Mutating a nanobody against an SbsA Ig-like domain-containing protein

The target is the SbsA Ig-like domain-containing protein from Spirosoma telluris: MIGMAPFENGAQSVSTSTSVVTLRFSQKMDTRYYSFGKGPLGIESMARVKRLLGFSEDAKSFSFELEVKPNQRCQLMIGSSFRNENGDRLKPYLIDFKTID

The starting nanobody, numbered sequentially rather than by an antibody scheme: QVQLQESGGGLVQAGGSLTLSCAVSGLTLSDYTMGWFRQAPGKEREFVAAITYIGGSTYYTDSVKGRFTISRDNAKNTVFLQMNSLKPEDTAVYYCAADKNYSSDPRTIEENADYWGQGTQVTVSS

This is the structural model for those sequences.
């Protein structure tokens, strides 16, 4: 896991017009596996995955649509079902951000 | 308040059929991956079937594949488990579960499910 777009993790002023998030990985991933979960703030803060756009052709990125509400702290756990082609599991990665009104 | 309420259990002869229902209130069914689990006396609860909210993919444990069918009716906010060709080893309390987490591996529902029903007893006599 080397990054995400279109905003930095921890951002405090994410626009509610932001709908597609892309995860970037340092290695080719096994495209059969993915998981998303709630963060420490629980189900009420969990960002909703609206649609899966899937892995890129090179299997080094994964895109999905989010549905977010304004002026809220939002969390989404990128889970350890993600793994590279060797079966090495992703260390769970917490996406944590705030939306603006 | 979220509630999951199973119904449709009962006593049935081997080879028979039952349909379980899980009526859901307080959440929107189309936002959750739904699963059925069962627990026989003295055994650990085991995964039976799941249906995802994105794409409607279905998953089954091997011992029920081809005999059980999971489905949902989003307009009625209800999940169903059609059980055919029942065997005595299918005897258990059956639970429905709702999981807002989303995974390519439906077995994670048991570990991560946000809501569980109270269960309905299915007894299959020989």

All structures and binding effects here are computed, so read them as predictions rather than measurements.

Step 1. Predicted binding of the target deteriorates after Y53I. This CDR2 mutation trades an aromatic ring and its hydroxyl for a branched aliphatic side chain. Neither version of the binder can be placed reliably on the target, so no contact explains the loss. Y53 stays.

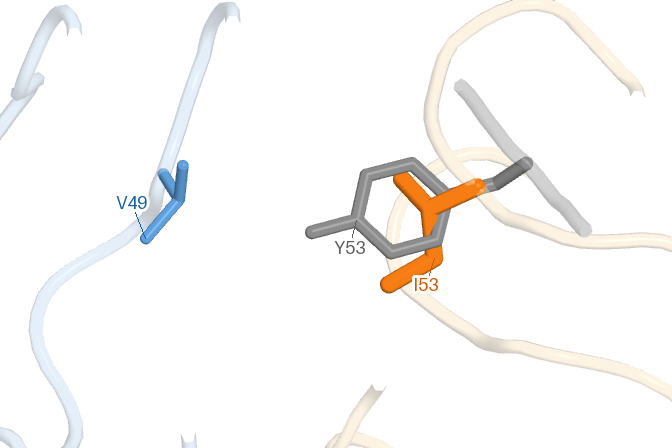
Y53I near target V49, with the old side chain in gray, the new one in orange and the target residue in blue. Each close-up shows one of several predicted models, with close polar atoms joined by dashes; only those that persist from model to model count as bonds in the text.

Step 2. I54D seems to diminish modeled affinity. It puts a negative charge in place of a hydrophobic side chain in CDR2. The binding mode is uncertain both before and after, so a preference for nonpolar chemistry here is only a guess. The parent sequence is unchanged.

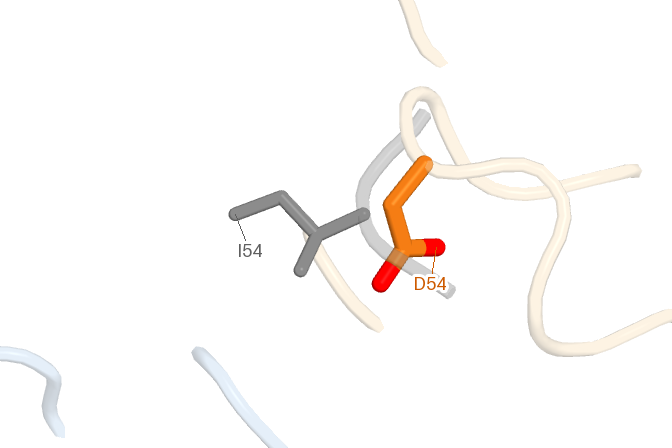
I54D, with the old binder superimposed on the new pose and no target residue near enough to draw.

Step 3. For binding to the target, S103D is predicted to be strongly favorable. The binder now has a well-defined pose, in which D103 in CDR3 rests against target S35 and hydrogen bonds to target S35 and S81. A carboxylate is a good acceptor for serine hydroxyls, which plausibly helps anchor the loop. S103D joins the parent sequence.

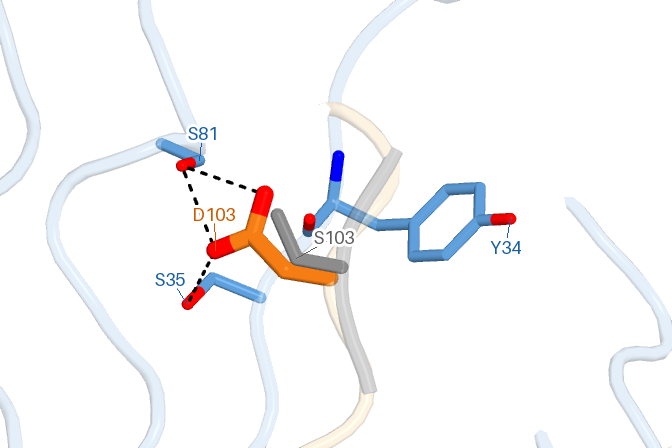
S103D with target Y34, S35 and S81.

Step 4. Per the model, Y53L probably impairs recognition of the target severely. Binder Y53 hydrogen bonds to the backbone of V49, in a target strand, whereas leucine makes no lasting contact. Like isoleucine, it is shorter than tyrosine and has no polar tip, so reach and hydrogen bonding may both matter. Y53 is kept.

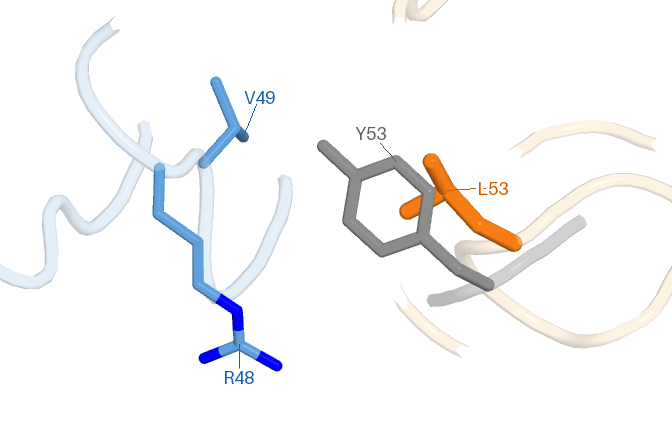
Y53L with target R48 and V49.

Step 5. Incorporating Y53W is expected to reduce affinity. Tryptophan lies against target V49 and K50 but gives up the hydrogen bond to the V49 backbone. Nearby, binder I54 loses target V49, while binder Y102 leaves target Y34 and L52 and picks up V49. The larger ring appears to disturb its neighbors without replacing the hydroxyl, and it is dropped.

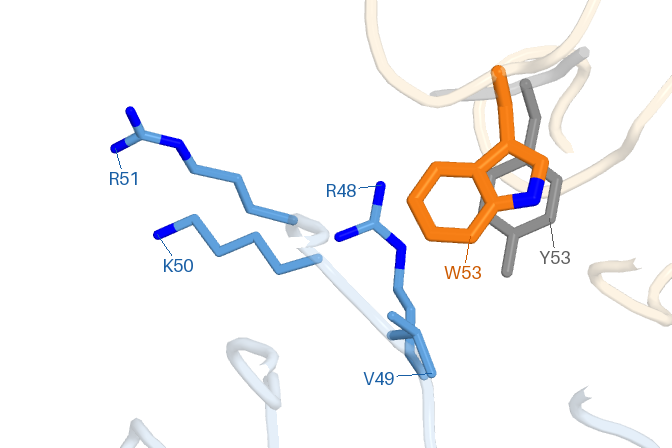
Y53W with target R48, V49, K50 and R51.

Step 6. With D103Y, the modeled complex seems far more loosely bound. Tyrosine still touches target S35, but the hydrogen bonds to S35 and S81 are gone. A new one from binder S104 to the backbone of target R32 does not compensate. This polar spot apparently suits a carboxylate better than a bulky ring, so D103 stays.

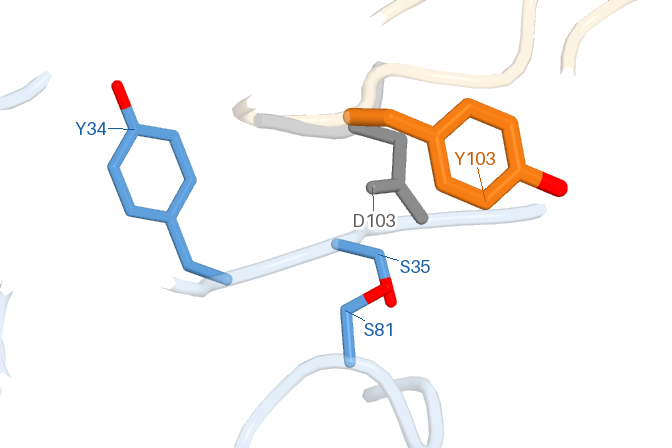
D103Y with target Y34, S35 and S81.

Step 7. Computed binding deteriorates sharply after D114R. In the parent sequence, this CDR3 aspartate forms a salt bridge with target K38 and sits against I43 in a target helix. With arginine, the binder no longer has a reliable pose. Placing a positive charge opposite a lysine is the likely cause, and D114 is retained.

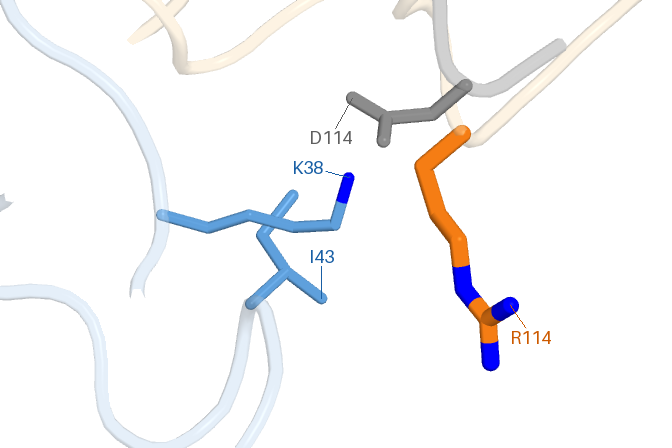
D114R with target K38 and I43.

Step 8. S104T seems to lower predicted affinity. S104 in CDR3 nestles against target Y33 and Y34 and hydrogen bonds to the Y34 backbone through both its own backbone and its side chain. Threonine keeps all of this, though binder D103 loses its hydrogen bond to target S35. The extra methyl may nudge the loop, but the contacts do not settle the cause. Serine stays.

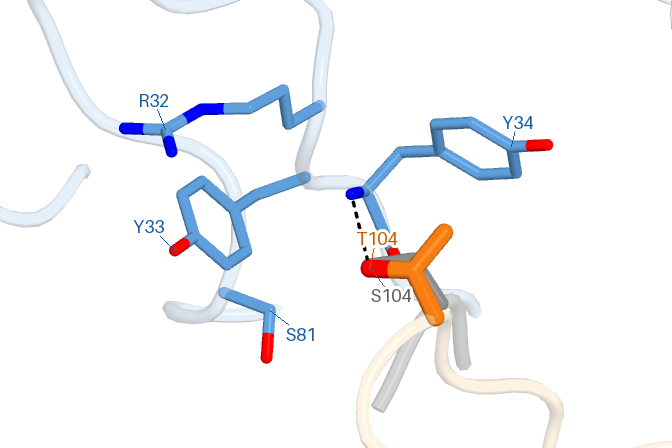
S104T with target R32, Y33, Y34 and S81.

Step 9. For target binding, Y32F has essentially no predicted effect. Y32 in CDR1 only grazes target I43, and phenylalanine makes fuller contact with it. The hydroxyl looks dispensable, but the added packing brings no clear benefit, so the parent sequence keeps Y32.

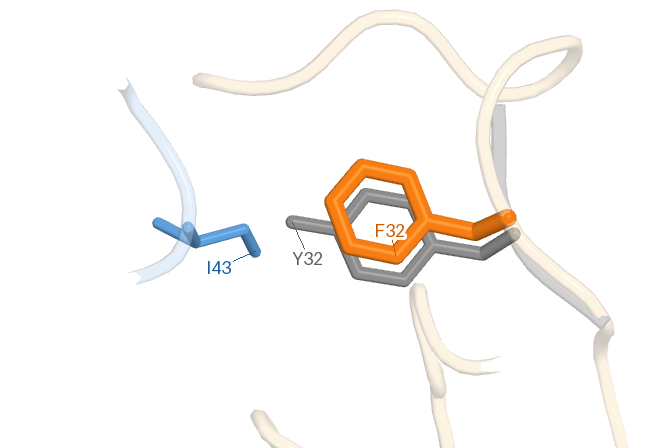
Y32F with target I43.

Step 10. According to the model, S104K probably impairs recognition. Lysine preserves the backbone pairing and packing with target Y34, but loses the side-chain hydrogen bond and the contact with target Y33. Binder D103 again loses its bond to target S35. A long, charged side chain seems a poor substitute for a compact one so close to the target backbone, and it is not kept.

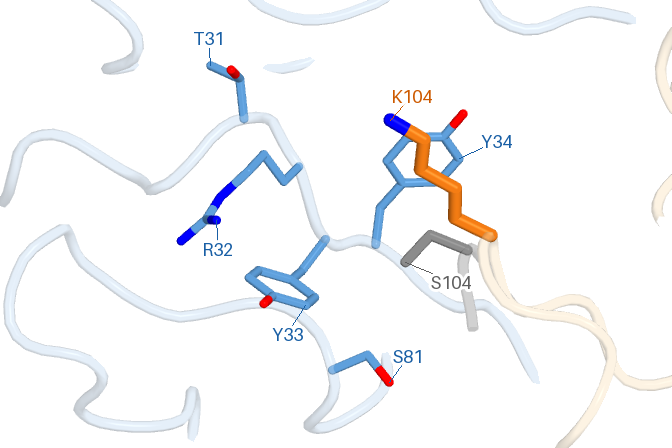
S104K with target T31, R32, Y33, Y34 and S81.

Step 11. Incorporating T52R is predicted to boost affinity. T52 in CDR2 has no persistent contact with the target, while arginine hydrogen bonds to target Y34. Its length probably lets it carry a donor across a gap that threonine cannot span, reaching a residue that CDR3 already engages. The parent sequence becomes S103D+T52R.

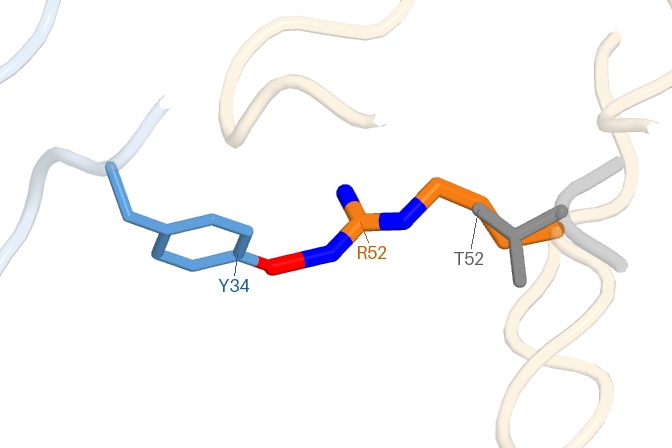
T52R with target Y34.

Step 12. With R107Y, the computed complex seems more loosely bound. Neither arginine nor tyrosine at this CDR3 position touches the target consistently, so the contacts offer no explanation. An effect on loop shape or overall charge is possible. R107 stays.

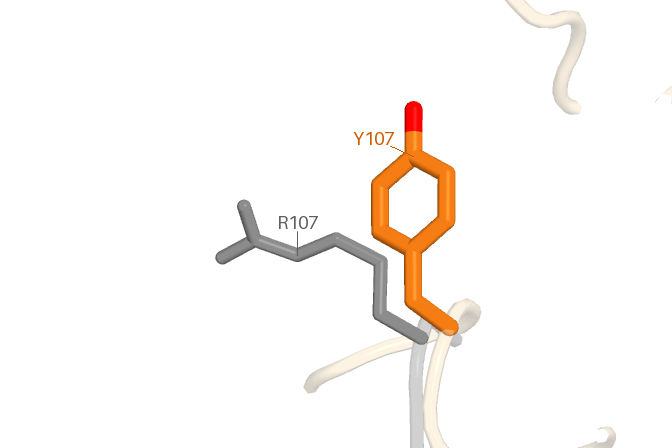
R107Y, with no target residue close enough to show.

Step 13. Predicted binding improves after T33N. This CDR1 position makes no stable target contact with either side chain. The one contact change is that binder D103 loses its hydrogen bond to target S35. That does not explain a gain, but it suggests that this particular bond is dispensable. The parent sequence is now S103D+T52R+T33N.

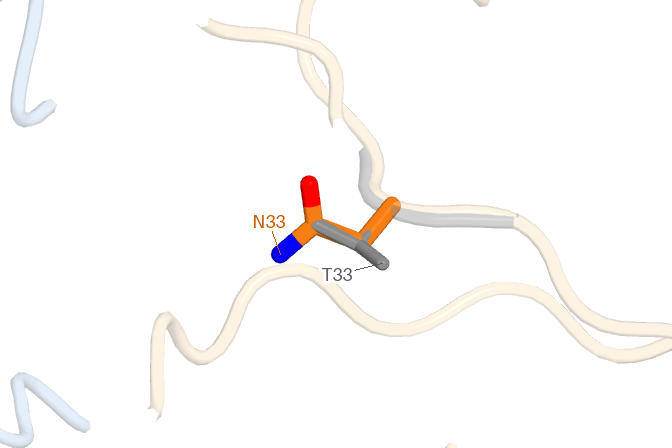
T33N, with no target residue in drawing range.

Step 14. S104W seems to diminish computed affinity. Tryptophan still contacts target Y33 and Y34 and keeps the backbone pairing, but loses the side-chain hydrogen bond to the Y34 backbone. Binder Y53 also stops packing against target V49. Together with threonine and lysine, this suggests a site that fits a small, unbranched hydroxyl side chain. S104 remains.

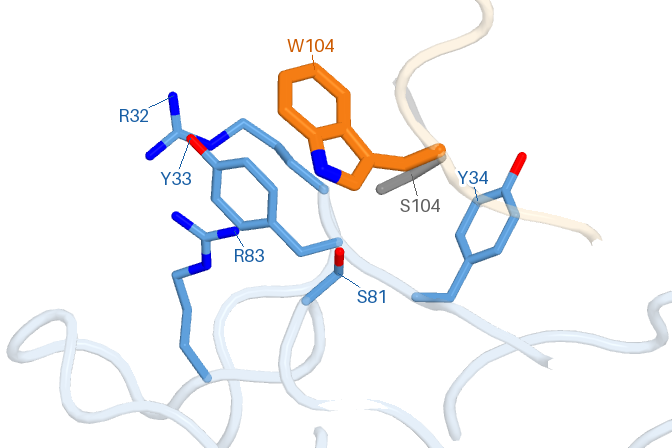
S104W with target R32, Y33, Y34, S81 and R83.

Step 15. Against this target, D99A is predicted to be about neutral. Neither residue at this CDR3 position holds a target contact, and binder D103 merely trades its packing against target S35 for a hydrogen bond to it. The carboxylate at 99 seems to contribute little, but removing it gains nothing, so the mutation is not carried forward.

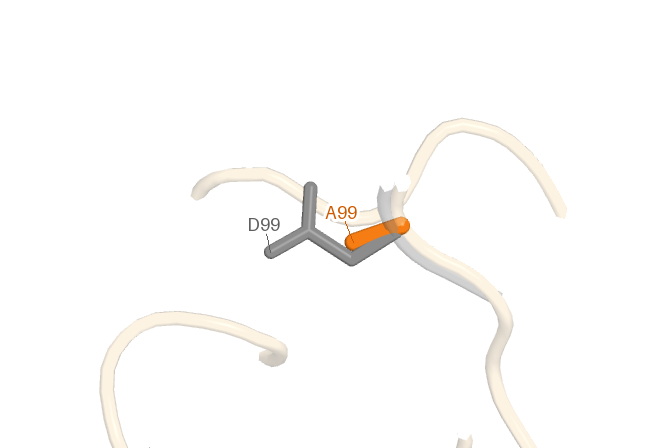
D99A, with no target residue near enough to draw.

Step 16. Per the model, Y102M probably weakens recognition of the target. Both CDR3 residues lie against target Y34, F36 and L52 and pair with the F36 backbone, and binder D103 even regains its hydrogen bond to target S35. No lost contact accounts for the result. A flat, rigid ring may simply fill this hydrophobic patch better than flexible methionine. Y102 is kept.

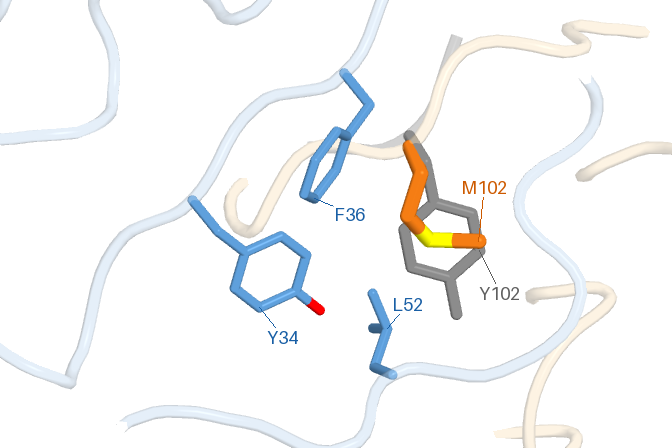
Y102M with target Y34, F36 and L52.

Step 17. Incorporating D103E is not expected to alter affinity appreciably. At this point, D103 touches target S35 and hydrogen bonds to target S81. Glutamate does both and adds a hydrogen bond to S35, while binder N101 gains one to target K38. Either acid seems to serve, with the extra bonds perhaps offset by glutamate's greater flexibility. The parent sequence keeps D103.

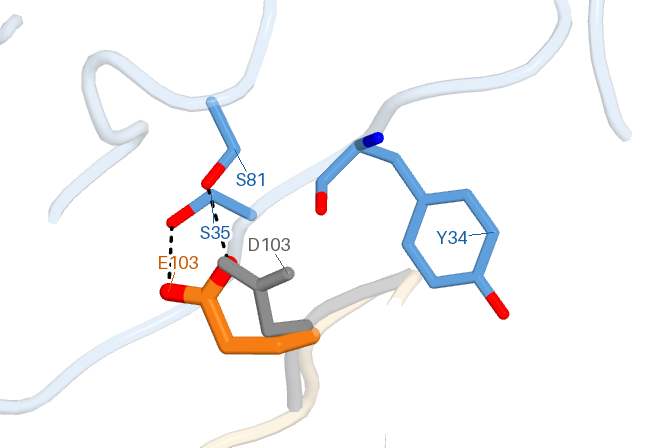
D103E with target Y34, S35 and S81.

The best design is T33N+T52R+S103D, which is predicted to bind far better than the starting nanobody and has a confidently modeled interface.

Its sequence: QVQLQESGGGLVQAGGSLTLSCAVSGLTLSDYNMGWFRQAPGKEREFVAAIRYIGGSTYYTDSVKGRFTISRDNAKNTVFLQMNSLKPEDTAVYYCAADKNYDSDPRTIEENADYWGQGTQVTVSS

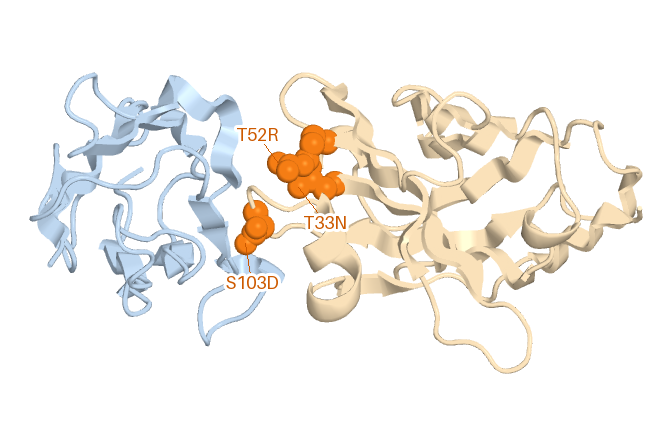
The whole final complex, with the target in pale blue, the binder in pale orange and the T33N, T52R and S103D side chains as orange spheres.

What the predictions favor is a CDR3 that runs along the target strand around Y34 and F36, pairing backbone to backbone through binder positions 102 and 104. Position 102 prefers tyrosine to methionine against target Y34, F36 and L52. Position 103, the site of the largest gain, wants aspartate or glutamate facing target S35 and S81, and position 104 does best with serine. Binder D114 supplies an acid opposite target K38, with binder K100 covering target I43 and M46.

In CDR2, the models favor arginine at 52 to reach target Y34, tyrosine at 53 to bond to the target V49 backbone, and hydrophobic isoleucine at 54 along target V49 to L52. In CDR1, D31 forms a salt bridge with target R48, though no mutation tests it, and either tyrosine or phenylalanine serves at 32. Binder N33 and R107 are favored for reasons the contacts do not reveal.

For predicted affinity, avoid a positive charge at binder position 114, an acid at 54, a bulky ring at 103, larger side chains at 104, and aliphatic residues or tryptophan at 53.